Scientist: This site on an OTU domain-containing protein from Paramecium mixes greasy side chains with charged and polar ones. How does a minibinder cover the first kind without stranding the second away from water?

The target: MIDVKGDGNCLFRCVALALQGTQNTHHDFRLMCANIIQENQTLFKDKIHQGMLKQYDPQKDVFQQYVQQVQNGQIMGGLIELQALSLGLNVEFNVEGIGNKLLDIGLSHNPKKQIELCRIKNDKYKDGHYMFKKIHKIKKKK

The 77-residue starting binder: MTKEERFIELMQALGMSKEEAERFWEFMQRNGIPFISSGEPKQFVRNLLIKLKVQDEDDEEVKEGMAMLRRMLASLQ

The two are predicted to dock like this:
Amino acid sequence: MIDVKGDGNCLFRCVALALQGTQNTHHDFRLMCANIIQENQTLFKDKIHQGMLKQYDPQKDVFQQYVQQVQNGQIMGGLIELQALSLGLNVEFNVEGIGNKLLDIGLSHNPKKQIELCRIKNDKYKDGHYMFKKIHKIKKKK
Amino acid sequence: MTKEERFIELMQALGMSKEEAERFWEFMQRNGIPFISSGEPKQFVRNLLIKLKVQDEDDEEVKEGMAMLRRMLASLQ
């Protein structure tokens, strides 16, 4: 299990590490994630509410504010972002303790790889922290 | 305009032949790779390279597609 920098980008650092062998490209995956959410409003709009926003402007659309706050880094990243990345990258995510049920909604079509993560929550990481476990090929069942 | 037509038009604008773009589209459908066309052209091609590598980087069709995308990136500055 590999730890990543605890700077609010940990989910995207784990994805960058899994797919590109470095944490340095985490911002690219954050931008990709924001684009996927924006392009798939019918899938995500009902999952997003104003309580998830770090900053709420009542004169602006809640969904658009959420996408912007994911894009600009105000929102760390969680279930919605994992679902968006699963859809856009066609990968399966498994988060220790919740992984299989969390991703059992069929967002990926025919994933060839699974990314395994661990999420911890403690006094240091009160809002949670993701760590990278491994990535492996999914064996097709015949 | 369908998603397929938009994809083919975009890939042709980036330097791929119509026949190549059509084969690329069919490959994407077989592998469940969605077409998401937002962002600037360089980043779109980079993202597509990542998506192909995630599928099966040892597959000969994947290798061919990645080689095409790398040539397209080189021409985009």

Colleague: We can only ask what is predicted, since every structure and outcome here is computed rather than measured. Each candidate is compared with the template, the best design so far.

Scientist: Binder I50, in helix 3, rests against target F29. Does I50L make the binder less sticky?

Colleague: Yes, it is predicted to be less sticky. No reliable bound arrangement emerges, and the contacts don't explain why.

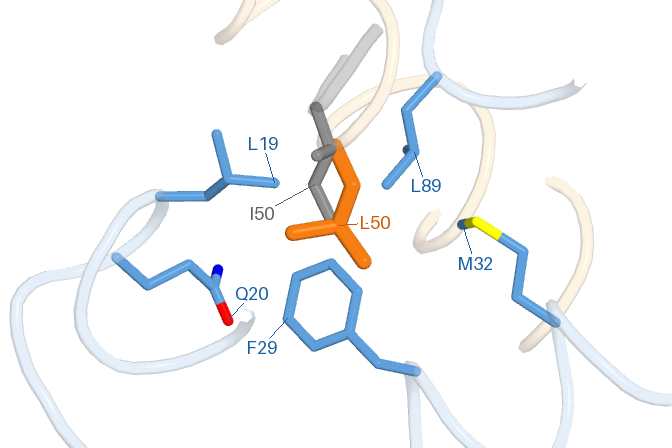
I50L near target F29 and M32, with the old side chain gray, the new one orange and target residues blue. In every panel, a dashed line is a polar contact in that particular model; the discussion ignores those that don't recur across predictions.

Scientist: Binder loop residue P34 touches target G88, while R46 and R70 make no lasting contact. Is P34M with R46K and R70E an improvement?

Colleague: Yes, a predicted improvement, and the new template. M34 lies against target L87, and binder S38 gains a hydrogen bond to target N35. K46 and E70 remain unengaged. Methionine's greasy reach may help, but no swap can be credited alone.

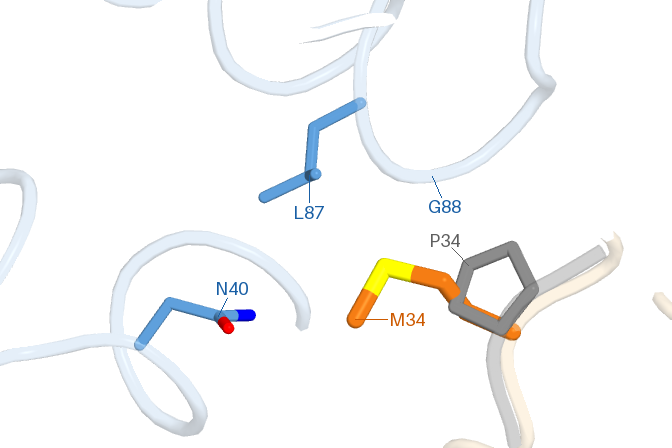
P34M beside target N40, L87 and G88.

Scientist: In the binder, N47 contacts target M32, K51 grazes G88 and L89, and D56 pairs with K137. Does N47I with K51V and D56L bind less well?

Colleague: No, just as well in the prediction, so the template stays. I47 and V51 keep similar contacts, and L56 loses the salt bridge. Elsewhere, gains such as binder R6 pairing with target E39 may offset the losses.

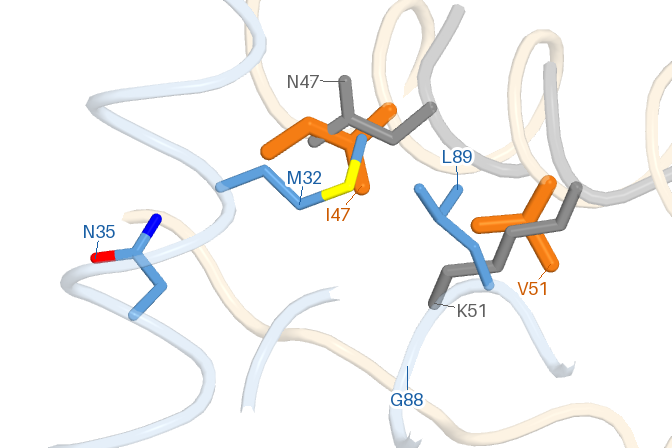
N47I and K51V near target M32, N35, G88 and L89.

Scientist: The binder's loop residue I36 meets the target's I36 and E39. Should I36V bind worse?

Colleague: No, it should bind about the same, and we keep the template. V36 touches target N35 and E39, and binder S38 loses its hydrogen bond. A smaller branched side chain apparently suffices.

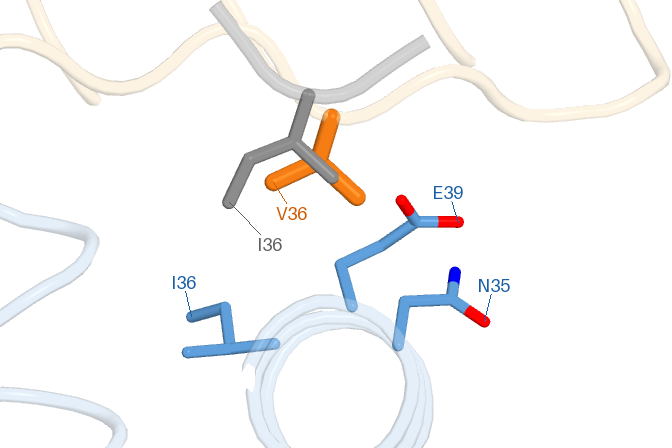
I36V beside target N35, I36 and E39.

Scientist: Binder G39, in that loop, has no steady partner. Does G39K strengthen, weaken or preserve binding?

Colleague: Preserves it, by this estimate, and the template stands. The lysine finds no partner either, probably staying in water, though neighboring I36 and S38 each lose a contact.

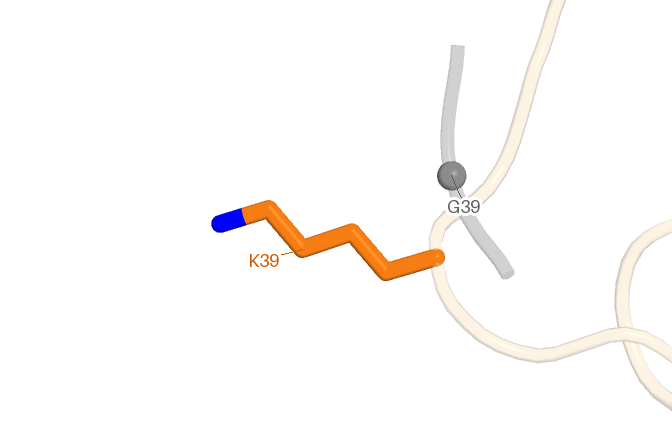
G39K, with no target residue close enough to draw.

Scientist: Binder I50 now touches target Q20 and F29. Does I50L make this template less sticky?

Colleague: No, equally sticky in the model, so isoleucine stays. Leucine keeps both contacts, while others shift. Given its earlier setback, tolerance for leucine seems to depend on the surrounding design.

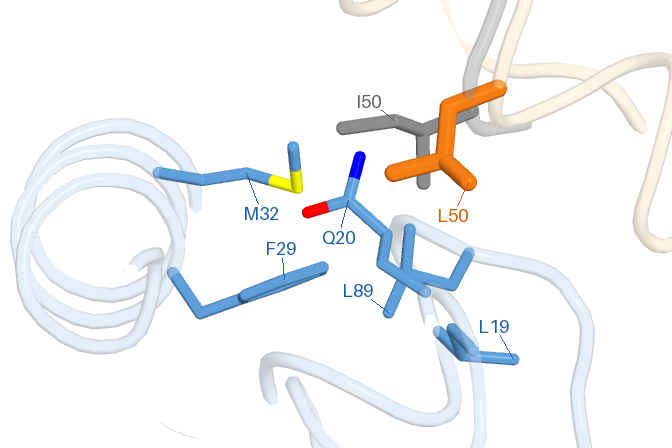
I50L near target Q20, F29 and M32.

Scientist: Binder loop residue E57 forms a salt bridge with target K113. Is E57K an improvement?

Colleague: No, a predicted step backward, with no dependable placement on the target. Reversing the charge likely turns attraction to K113 into repulsion.

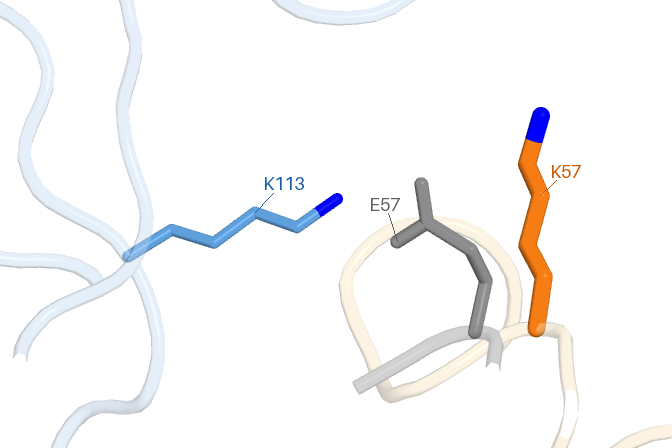
E57K beside target K113.

Scientist: Binder loop residue S37 makes no consistent contact. Does S37P bind less well?

Colleague: No, it is predicted to bind better and becomes the template. P37 settles against target E39, and binder I36 moves from E39 to N35, though D56 loses its salt bridge. Proline restricts the backbone and may hold the loop in a useful shape.

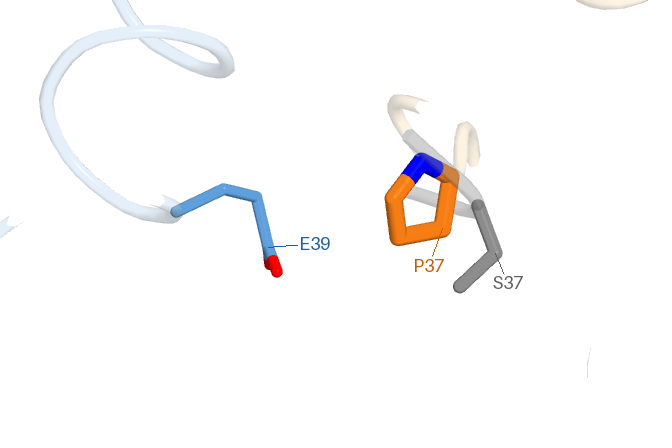
S37P beside target E39.

Scientist: Binder K53, in helix 3, has a backbone hydrogen bond with target K113. Should K53L bind worse?

Colleague: Yes, it should bind far worse. Yet that bond survives, L53 touches target Q20, and binder I50 reaches M32. These contacts leave the drop unexplained.

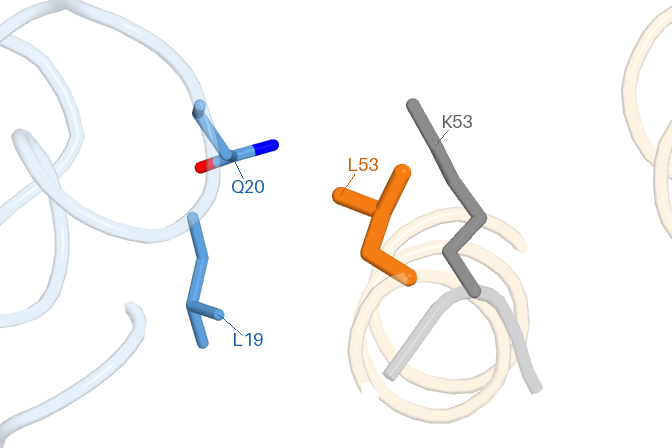
K53L near target L19 and Q20.

Scientist: Binder K51, on the same helix, just brushes target G88 and L89. What is your estimate for K51A?

Colleague: It strengthens binding, by this estimate, and we carry it forward. A51 only skims L89, but binder I36 trades target N35 for M32, and binder K3 reaches E39 and N40. Alanine favors helices, and removing a long, charged side chain may let the surfaces settle together.

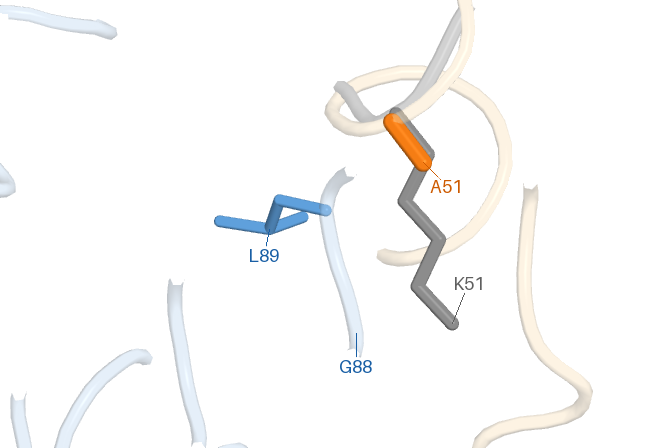
K51A beside target G88 and L89.

Scientist: Binder Q55, just past helix 3, hydrogen-bonds to target N90 and the backbone of L89. Does Q55E make it less sticky?

Colleague: No, it is predicted to be stickier, giving a new template. E55 exchanges those bonds for a salt bridge with target K112. Among other shifts, binder G32 replaces N31 in bonding to N90, and binder Q43 bonds to target D28's backbone. A negative charge plausibly suits this lysine-bearing edge.

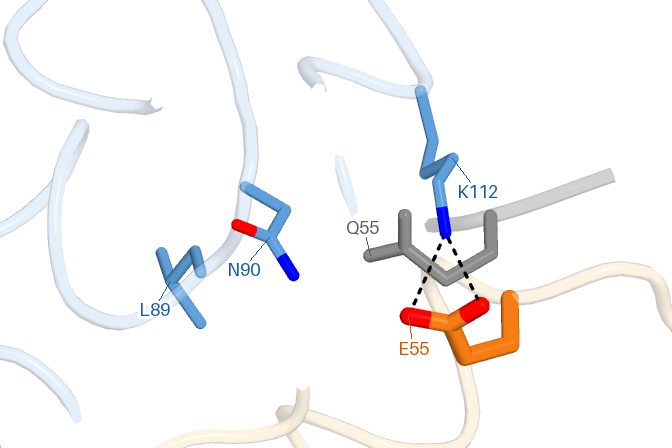
Q55E near target L89, N90 and K112.

Scientist: Binder N47, in helix 3, lies against target M32 and hydrogen-bonds to N35. Is N47E an improvement?

Colleague: No, a large predicted step backward, without a credible bound structure. Isoleucine was tolerated here alongside other swaps, so the likely trouble is burying a charge against M32.

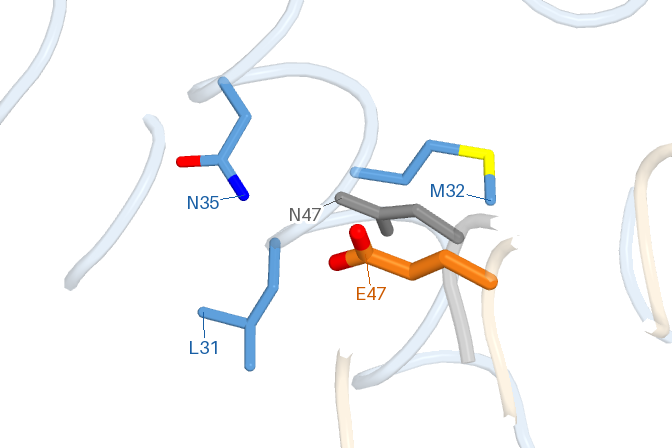
N47E near target L31, M32 and N35.

Scientist: Binder E55 pairs with target K112. Does E55M bind less well?

Colleague: Yes, far less well in the prediction. Methionine only grazes K112 and K113, and the G32 and Q43 hydrogen bonds disappear. With glutamine also trailing glutamate, the charge probably matters.

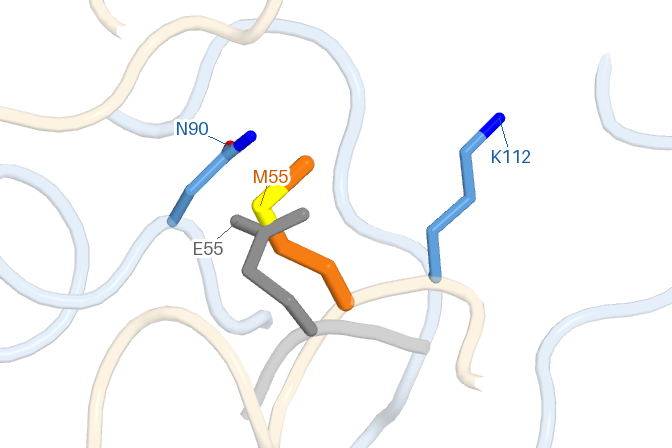
E55M near target N90 and K112.

Scientist: Binder K3, in helix 1, pairs with target E39. In helix 3, K46 pairs with target D28, and V54 nestles against L19, K112 and K113. Should K3R with K46E and V54I bind worse?

Colleague: Yes, it should bind far worse, and the model cannot place it confidently. E46 could repel D28, and I54 could crowd its niche, but the effects can't be separated.

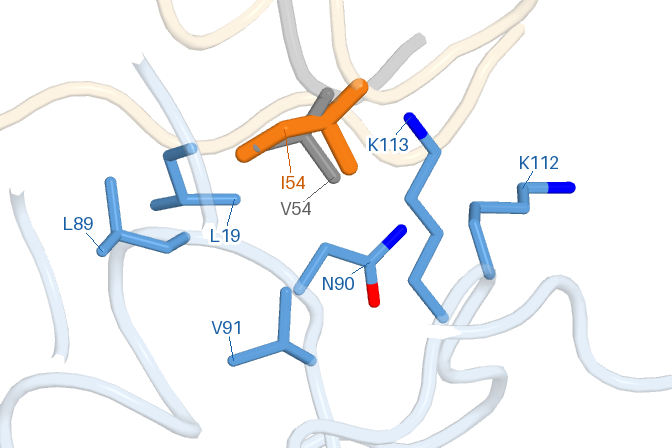
V54I among target L19, V91, K112 and K113.

Scientist: Binder loop residue S38 now only brushes target N35. Does S38E strengthen, weaken or preserve binding?

Colleague: Weakens it greatly, by this estimate, leaving no convincing complex. A larger, negative side chain may sit poorly near target E39.

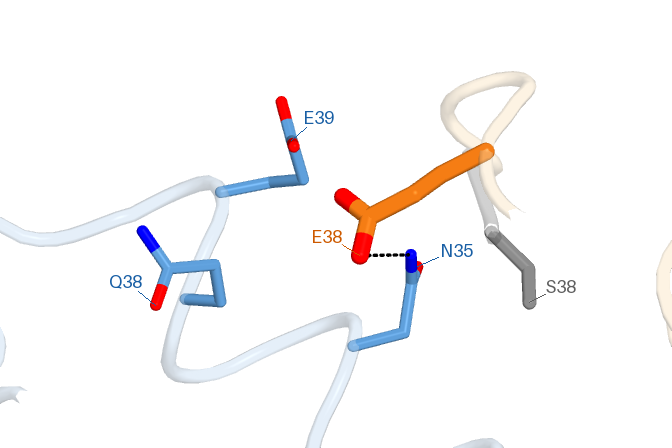
S38E near target N35, Q38 and E39.

Scientist: Binder I33 skims target N90, P37 rests on E39, and E55 pairs with K112. Does I33P with P37R and E55R make it less sticky?

Colleague: Yes, much less sticky in the prediction, with no trustworthy binding geometry. R55 may repel K112, and moving the proline may distort the loop, but no swap is isolated.

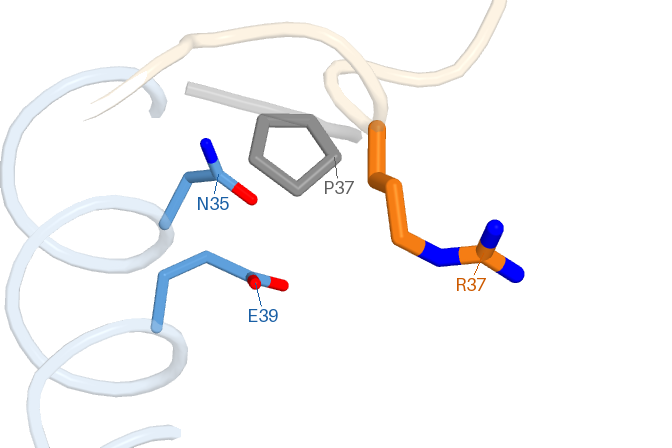
P37R near target N35 and E39.

Scientist: Which design comes out best overall?

Colleague: The template carrying P34M, S37P, R46K, K51A, Q55E and R70E. It is predicted to bind far better than the start, with a confidently modelled interface.

Its sequence: MTKEERFIELMQALGMSKEEAERFWEFMQRNGIMFIPSGEPKQFVKNLLIALKVEDEDDEEVKEGMAMLERMLASLQ

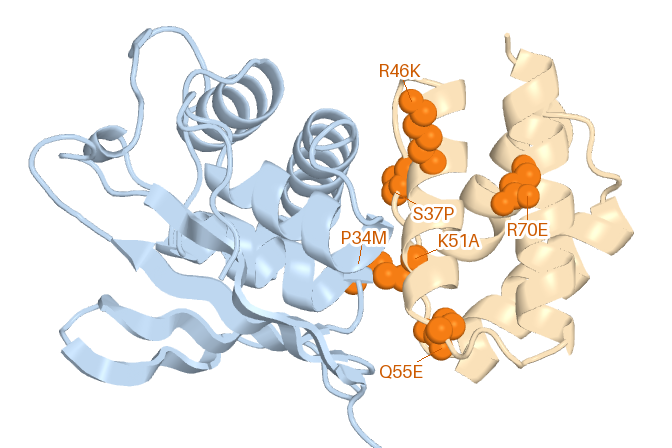
The whole final complex, with the target pale blue, the binder pale orange and side chains that differ from the start as orange spheres.

Scientist: So what does this target want from a binder?

Colleague: The predictions favor a nonpolar center: binder M34 on target L87 and G88, a branched residue at 36 near the target's I36, I50 on F29 and M32, and V54 on L19. They also favor proline at binder position 37, a small residue at 51, and an uncharged one at 47, where asparagine can bond to target N35.

Around that center, they favor complementary charges: binder E55 and E57 toward target K112 and K113, K46 toward D28, and K3 and R6 toward E39, although those last three are never tested alone. They disfavor glutamate at binder positions 38 and 47, leucine in place of K53, and giving up the negative charge at 55 or reversing it at 57.